The target is a methyltransferase domain-containing protein from Ferrimonas, possibly a single domain of it: MRQFAHRESAAVAPAISHADTWRYLKQGWRHWVPDQARTLAWGVEPELAECLAKLGYRVGYVVPHKPEDADDSIMEWHVGSLSDVPDSADVELMVVKTSECTPSRSAGLFAEAKRLLRCSGVLVQICGRSGKESAGRNIVQGFKAGWSLRARYDAGPAEGSVTLVWQKL

The starting design is a 65-residue minibinder: MEDKYDRAFKYVVEYSDELAEKLLEFAASKNKDEFEAIYKFYKYLKKNKSDGEDALEEFISLYDD

Structure prediction before any mutation:
Amino acid sequence: MRQFAHRESAAVAPAISHADTWRYLKQGWRHWVPDQARTLAWGVEPELAECLAKLGYRVGYVVPHKPEDADDSIMEWHVGSLSDVPDSADVELMVVKTSECTPSRSAGLFAEAKRLLRCSGVLVQICGRSGKESAGRNIVQGFKAGWSLRARYDAGPAEGSVTLVWQKL
Amino acid sequence: MEDKYDRAFKYVVEYSDELAEKLLEFAASKNKDEFEAIYKFYKYLKKNKSDGEDALEEFISLYDD
């Protein structure tokens, strides 16, 4: 019988000022992701994106505005939204956080992730506030969009948050 | 690589989006494994001829005993 359980991956240097960032990195989704994966991060706190880069992932951080103190040596910065990232079909991991996960908002995410991820690529969908309340509908929407769910973690920072791990087959 | 849970999810979602959503919400509310809940409901649907929402209510009464 297959179980979805949290497993802490290799040692991680957390951003101490954001305990919630560290919690996401302790989730076991790294099991499905190759070492040094080409990664896009969107909607996540800068601390999480930096932690992904320190784990060895090749991070492109998608932000609406590039801060003046952005460090280009740690990760690549993409100003805009996911739709502004050109097709490459070489992304292996996407780590995406939204404050609200509804089926209509997730449909767009699923479409953009399908465009960007290579086959077997992994989408980590972090659903913030009210994630648990909408999780079932989000899960159904993901399967309708052709995704395979690999895990669900109820380890969000606020009540009702959930993380869904999807794989593009 | 499609596994038994992928097949079960696809079947249940094709049968009824609404019932799949309700089952997942029920399983989460009871701290039950959603993958196993969907898999067991998929097997229930293949063995039984109940219609729509009656199928889920019947399944839940058996599953949550």

The site spans a target helix, which presents G136, I139, V140 and F143 among the basic K132, R137 and K144, and a strand running from S148 to R152. The binder's first two helices meet the target helix, its third meets the strand, and its acidic side chains pair with the target's positive charges.

All structures and binding outcomes here are computed, and none is measured. Each mutant is built on and compared with the baseline, the best design so far, which is initially the starting design.

With D3Y and A20V, predicted binding weakens sharply. The binder's loop residue D3 forms a salt bridge with target R2, which tyrosine cannot reproduce, while A20 in helix 2 only grazes target V140. The mutant has no reliable pose, and either replacement could be responsible.

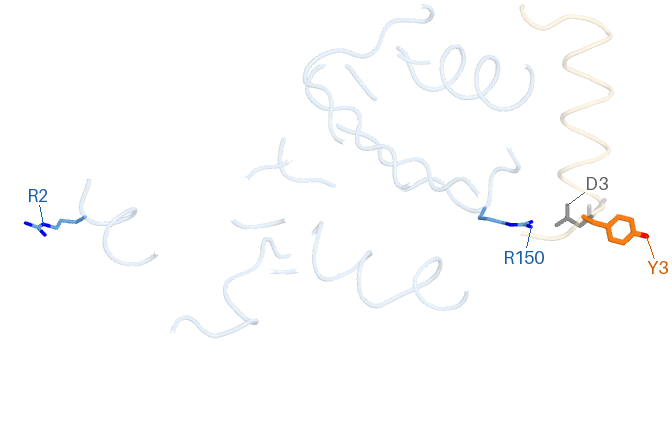
D3Y near target R2 and R150, with the old side chain gray, the new one orange and target residues blue. The close-ups each come from a single predicted structure, whose polar contacts are dashed; the text goes by what most predictions agree on, which may be fewer bonds.

Predicted binding for A20K alone is far weaker than for the baseline. The slight contact of alanine with target V140 gives way to an uncertain pose. A long, positive side chain may be hard to accommodate beside this hydrophobic residue on a basic helix.

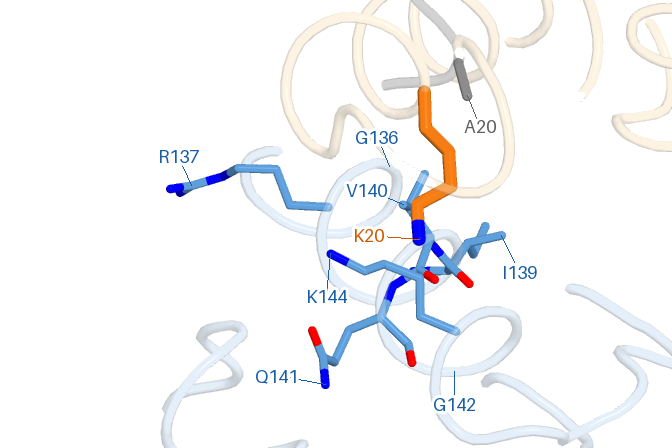
A20K laid onto the earlier design's pose, near target G136, R137, I139, V140 and K144.

The V13L mutant loses predicted affinity. In binder helix 1, V13 rests against target V140 and K144, whereas the leucine version cannot be placed with confidence. Both side chains are hydrophobic, which suggests that shape matters here: leucine branches one carbon farther from the backbone.

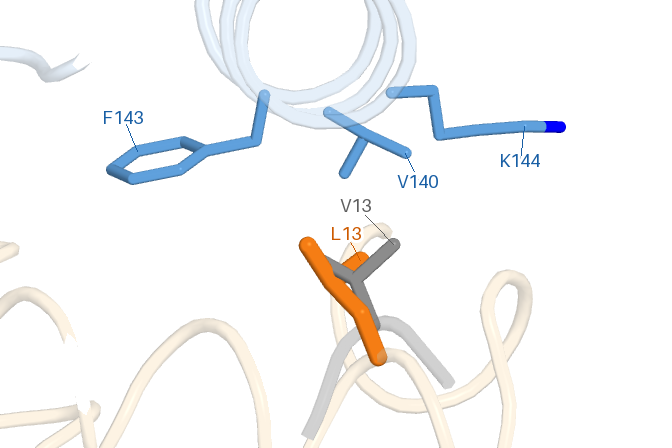
V13L with target V140, F143 and K144.

For E25R with F35Y, the computed change in binding is a large decrease. E25 in binder helix 2 brushes target R137, and F35 in helix 3 lies against target L149, R150 and A151. No dependable pose emerges. Charge repulsion at 25 and a poorly accommodated hydroxyl at 35 are both possible causes.

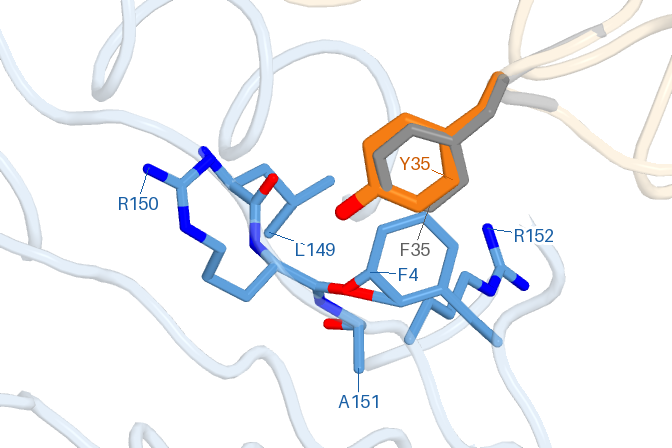
F35Y laid onto the earlier design's pose, with target F4 and L149 to R152.

With F9L, modelled binding falls steeply. The ring of F9, in binder helix 1, covers target I139 and F143, and the mutant's placement is uncertain. Leucine keeps the hydrophobic character but probably lacks the broad, flat surface that suits this patch.

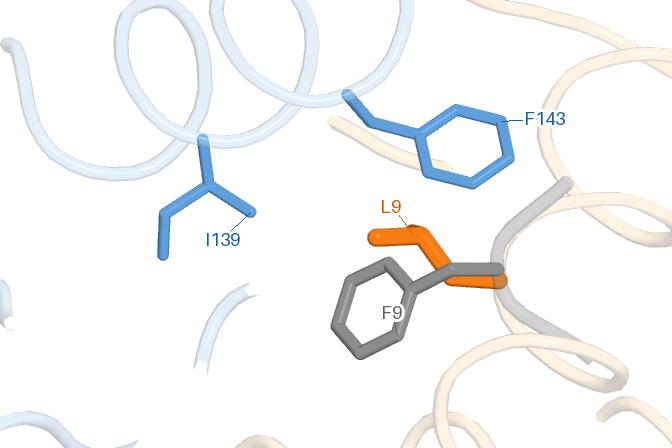
F9L with target I139 and F143.

Binding for F9R with E21D is expected to be far below the baseline. Arginine brings charge to the same nonpolar patch, while aspartate shortens E21, a binder helix 2 residue that lies along target R137 and V140. The model finds no trustworthy pose, and the two effects cannot be separated.

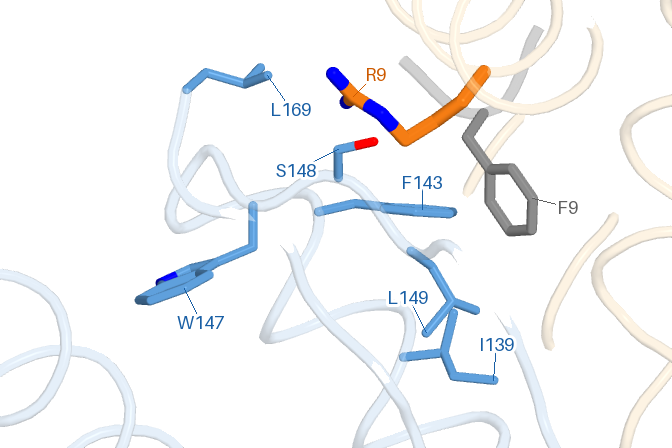
F9R with target I139, F143, W147, S148, L149 and L169.

The mutant carrying E21S and D33W loses much of its predicted affinity. Serine has little of glutamate's reach toward target R137 and V140, and tryptophan replaces a binder loop residue with no lasting target contact. Lost packing at 21 is plausible, but without a reliable pose a disturbed loop is also possible.

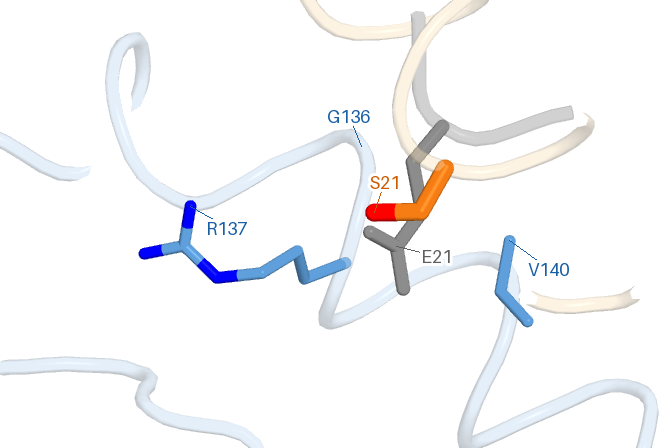
E21S with target G136, R137 and V140.

For Y5L with D17Y, the prediction is a large drop in binding. Y5 in binder helix 1 leans on target R2, while D17 in helix 2 touches target V140 and forms a salt bridge with K144. The mutant gives up both the ring at 5 and the charge at 17, and its pose is unresolved.

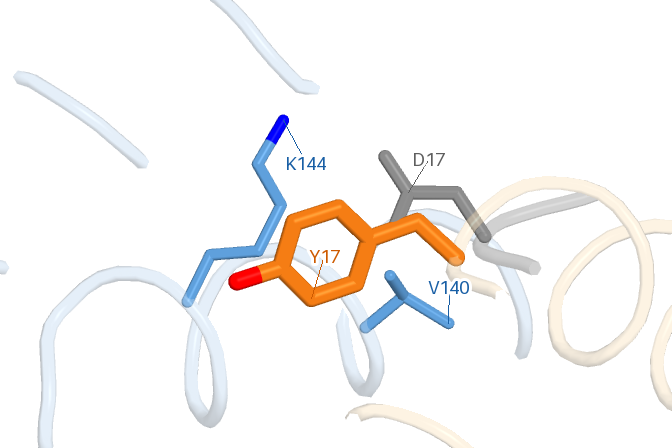
D17Y with target V140 and K144.

With V13I, predicted binding improves greatly. Isoleucine keeps valine's contacts with target V140 and K144 and also reaches F143. Unlike leucine, it retains the branch next to the backbone, so it probably preserves valine's fit while extending it by one carbon. This mutant becomes the baseline.

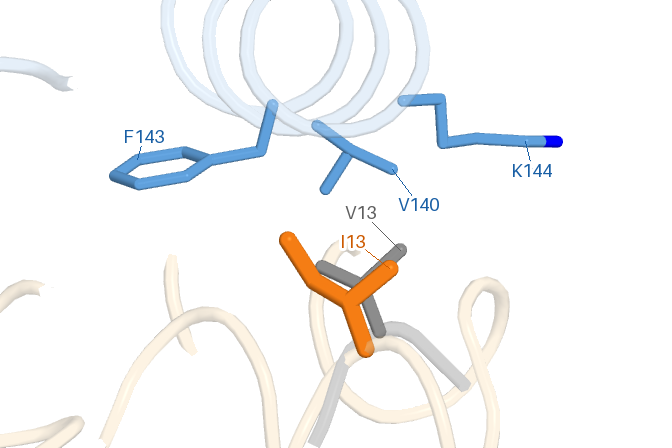
V13I with target V140, F143 and K144.

Computed binding for D17M with F35R is far weaker than for the new baseline. Methionine cannot sustain the salt bridge to target K144, and arginine puts a positive charge where F35 meets the strand, close to target R150 and R152. Either could explain the lack of a credible pose.

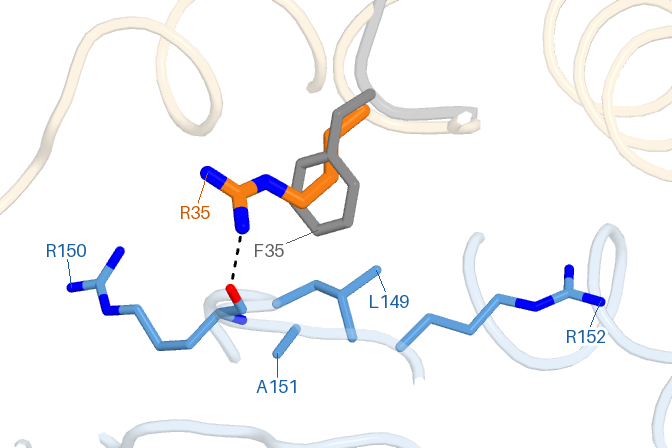
F35R with target L149, R150, A151 and R152.

The D6I mutant loses predicted affinity. D6, in binder helix 1, makes a hydrogen bond to target S148 and a salt bridge with R150. Isoleucine instead lies against L149, A151 and R152, and the binder shifts. Binder D3 and Y5 gain contact with target R152, D3 through a salt bridge, but binder F9, E21 and L24 lose target F143, R137 and I139, respectively. The aspartate seems to hold the binder in register with the target helix.

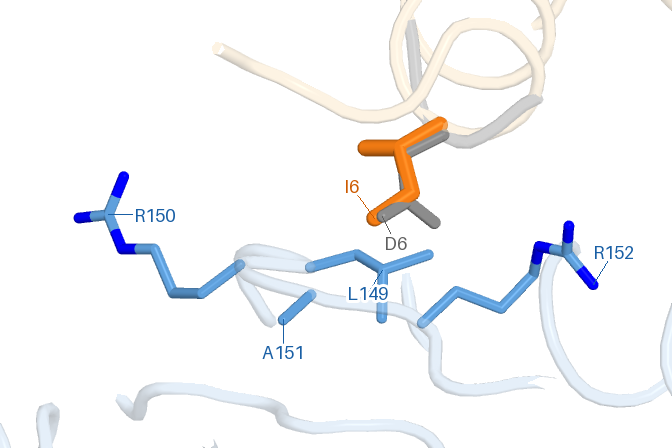
D6I with target L149 to R152, the old binder laid onto the new pose.

For D17L with F35M, the modelled change is a large decrease in binding. Both new side chains are hydrophobic, but leucine cannot pair with the charge of target K144, and flexible methionine offers the strand no ring. With no dependable pose, the loss cannot be assigned to either.

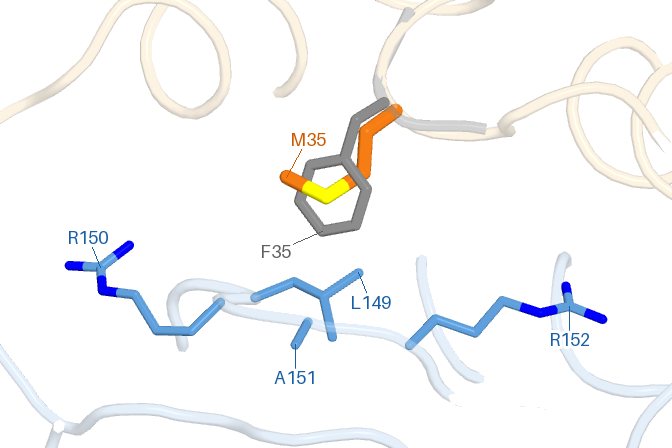
F35M laid onto the earlier design's pose, with target L149 to R152.

With D6P and I13Q, expected binding weakens severely. Proline removes the side chain that bonds to target S148 and R150 and may distort binder helix 1. Glutamine brings a polar amide to where I13 meets target V140, F143 and K144. The mutant's position on the target is uncertain.

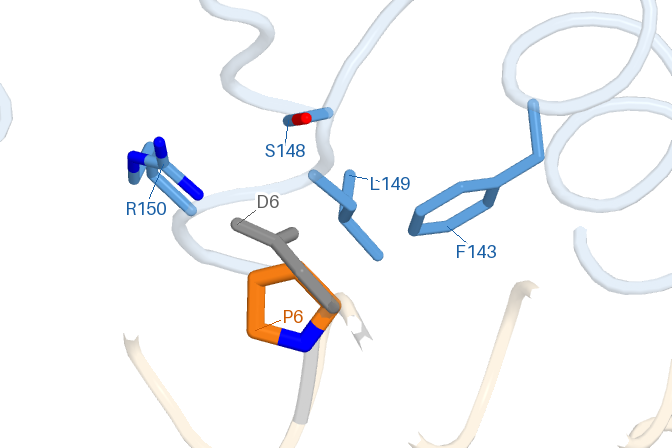
D6P laid onto the earlier design's pose, with target F143, S148, L149 and R150.

Predicted binding for K10Y with A28D is about level with the baseline. In binder helix 1, K10 skims target F143, and tyrosine makes no lasting contact. In helix 2, A28 just reaches target K132 and R152, whereas aspartate rests on K132 and forms a salt bridge with R152. The pair brings no net gain despite that bridge and is not carried forward.

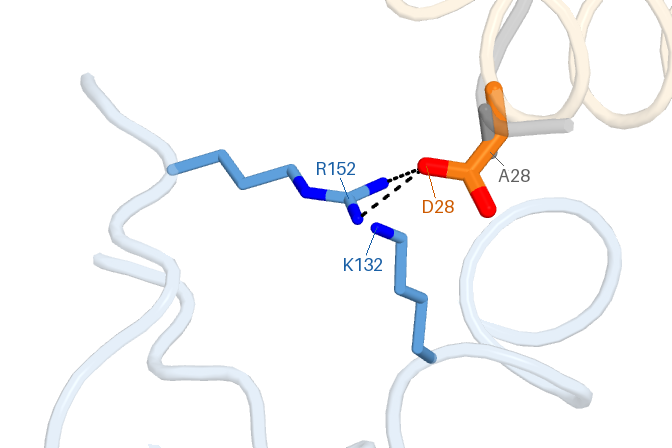
A28D with target K132 and R152.

The mutant carrying E25S and F35A loses much of its computed affinity. Neither new side chain keeps steady contact with the target. Because E25 only brushes target R137, while F35 spans L149, R150 and A151, removal of the ring is the likelier cause, though it is not tested alone.

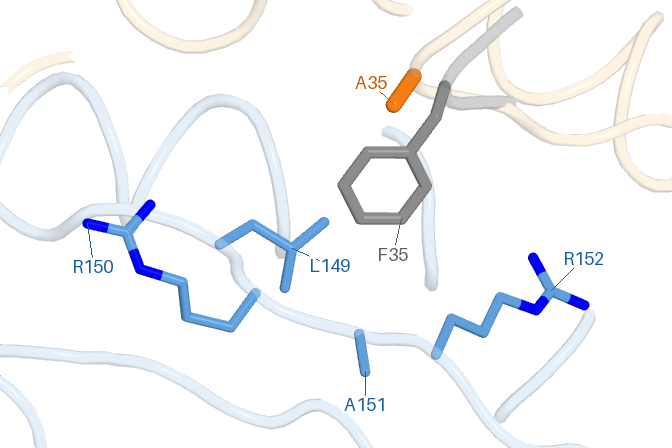
F35A with target L149, R150, A151 and R152.

For L24M with N31W, the predicted change in binding is a decrease. L24 in binder helix 2 fits against target G136 and I139, but methionine merely grazes G136. In the following loop, N31 makes a hydrogen bond to target K132, and tryptophan finds no steady partner. The binder shifts, perhaps through both losses.

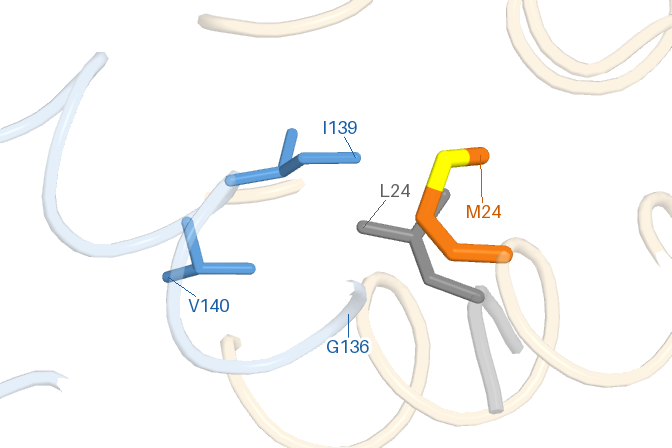
L24M with target G136, I139 and V140.

With F9Y and E34Q, modelled binding improves. Tyrosine keeps an aromatic ring on target I139 and F143. In binder helix 3, glutamine still lies against target R152 but trades glutamate's salt bridge for a hydrogen bond. These similar contacts do not explain the gain or show which replacement provides it. Both enter the baseline.

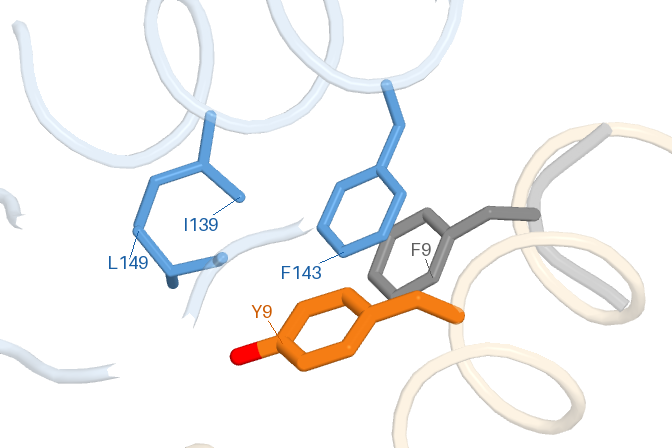
F9Y with target I139, F143 and L149.

Predicted binding for E25D with Q34I is stronger than for that baseline. E25 by now has no steady target contact, whereas the shorter aspartate makes a hydrogen bond to the backbone of target G136. Isoleucine gives up glutamine's hydrogen bond but stays against target R152, presumably along its aliphatic stretch. The pose shifts, and binder E21 also reaches G136. Both replacements are carried forward, with their separate contributions unknown.

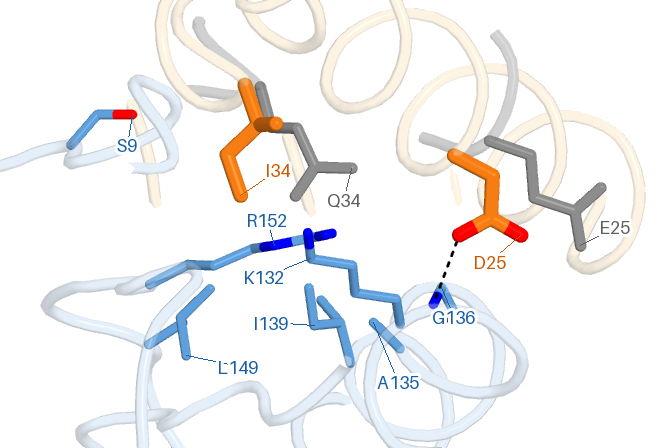
Q34I and E25D with target S9, K132, A135, G136, I139, L149 and R152.

The mutant carrying A20E and F35L suffers a large loss of predicted affinity. Glutamate adds bulk and charge where alanine grazes target V140, and leucine removes the ring from target L149, R150 and A151. No reliable pose remains to distinguish the two.

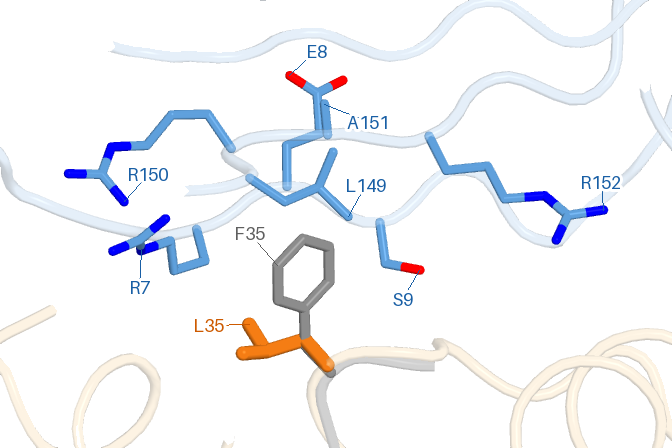
F35L laid onto the earlier design's pose, with target R7 to S9 and L149 to R152.

The best design carries F9Y, V13I, E25D and E34I, and is predicted to bind far more strongly than the start: MEDKYDRAYKYVIEYSDELAEKLLDFAASKNKDIFEAIYKFYKYLKKNKSDGEDALEEFISLYDD

Its interface is modelled with confidence, and binder D3 and Y5 now meet target R7 in place of R2.

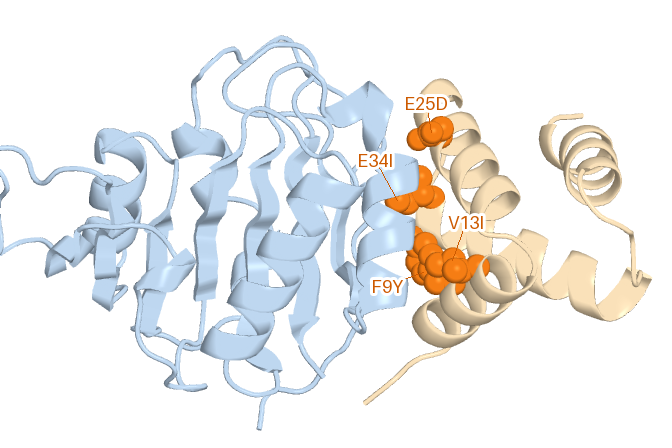
The final complex, with the target pale blue, the binder pale orange and side chains that differ from the start as orange spheres.

The predictions favor a binder that covers the target's I139, V140 and F143 with closely fitted side chains: an aromatic ring at binder position 9, isoleucine at 13 and leucine at 24. Isoleucine at 13 is the one gain traced to a single replacement, and leucine at either 9 or 13 lowers predicted affinity. Against the target strand, they favor phenylalanine at binder position 35, although every alternative there comes with a second replacement.

Around this core, the predictions favor acidic binder residues: D6 for target S148 and R150 and, on evidence from paired replacements, D17 for K144, E21 along R137 and V140, and D25 at the G136 backbone. Binder position 34 needs no charge, since isoleucine against target R152 suffices. The changes to avoid are a larger side chain at binder position 20, loss of the rings at 9 and 35, and hydrophobic substitutes for the aspartates at 6 and 17.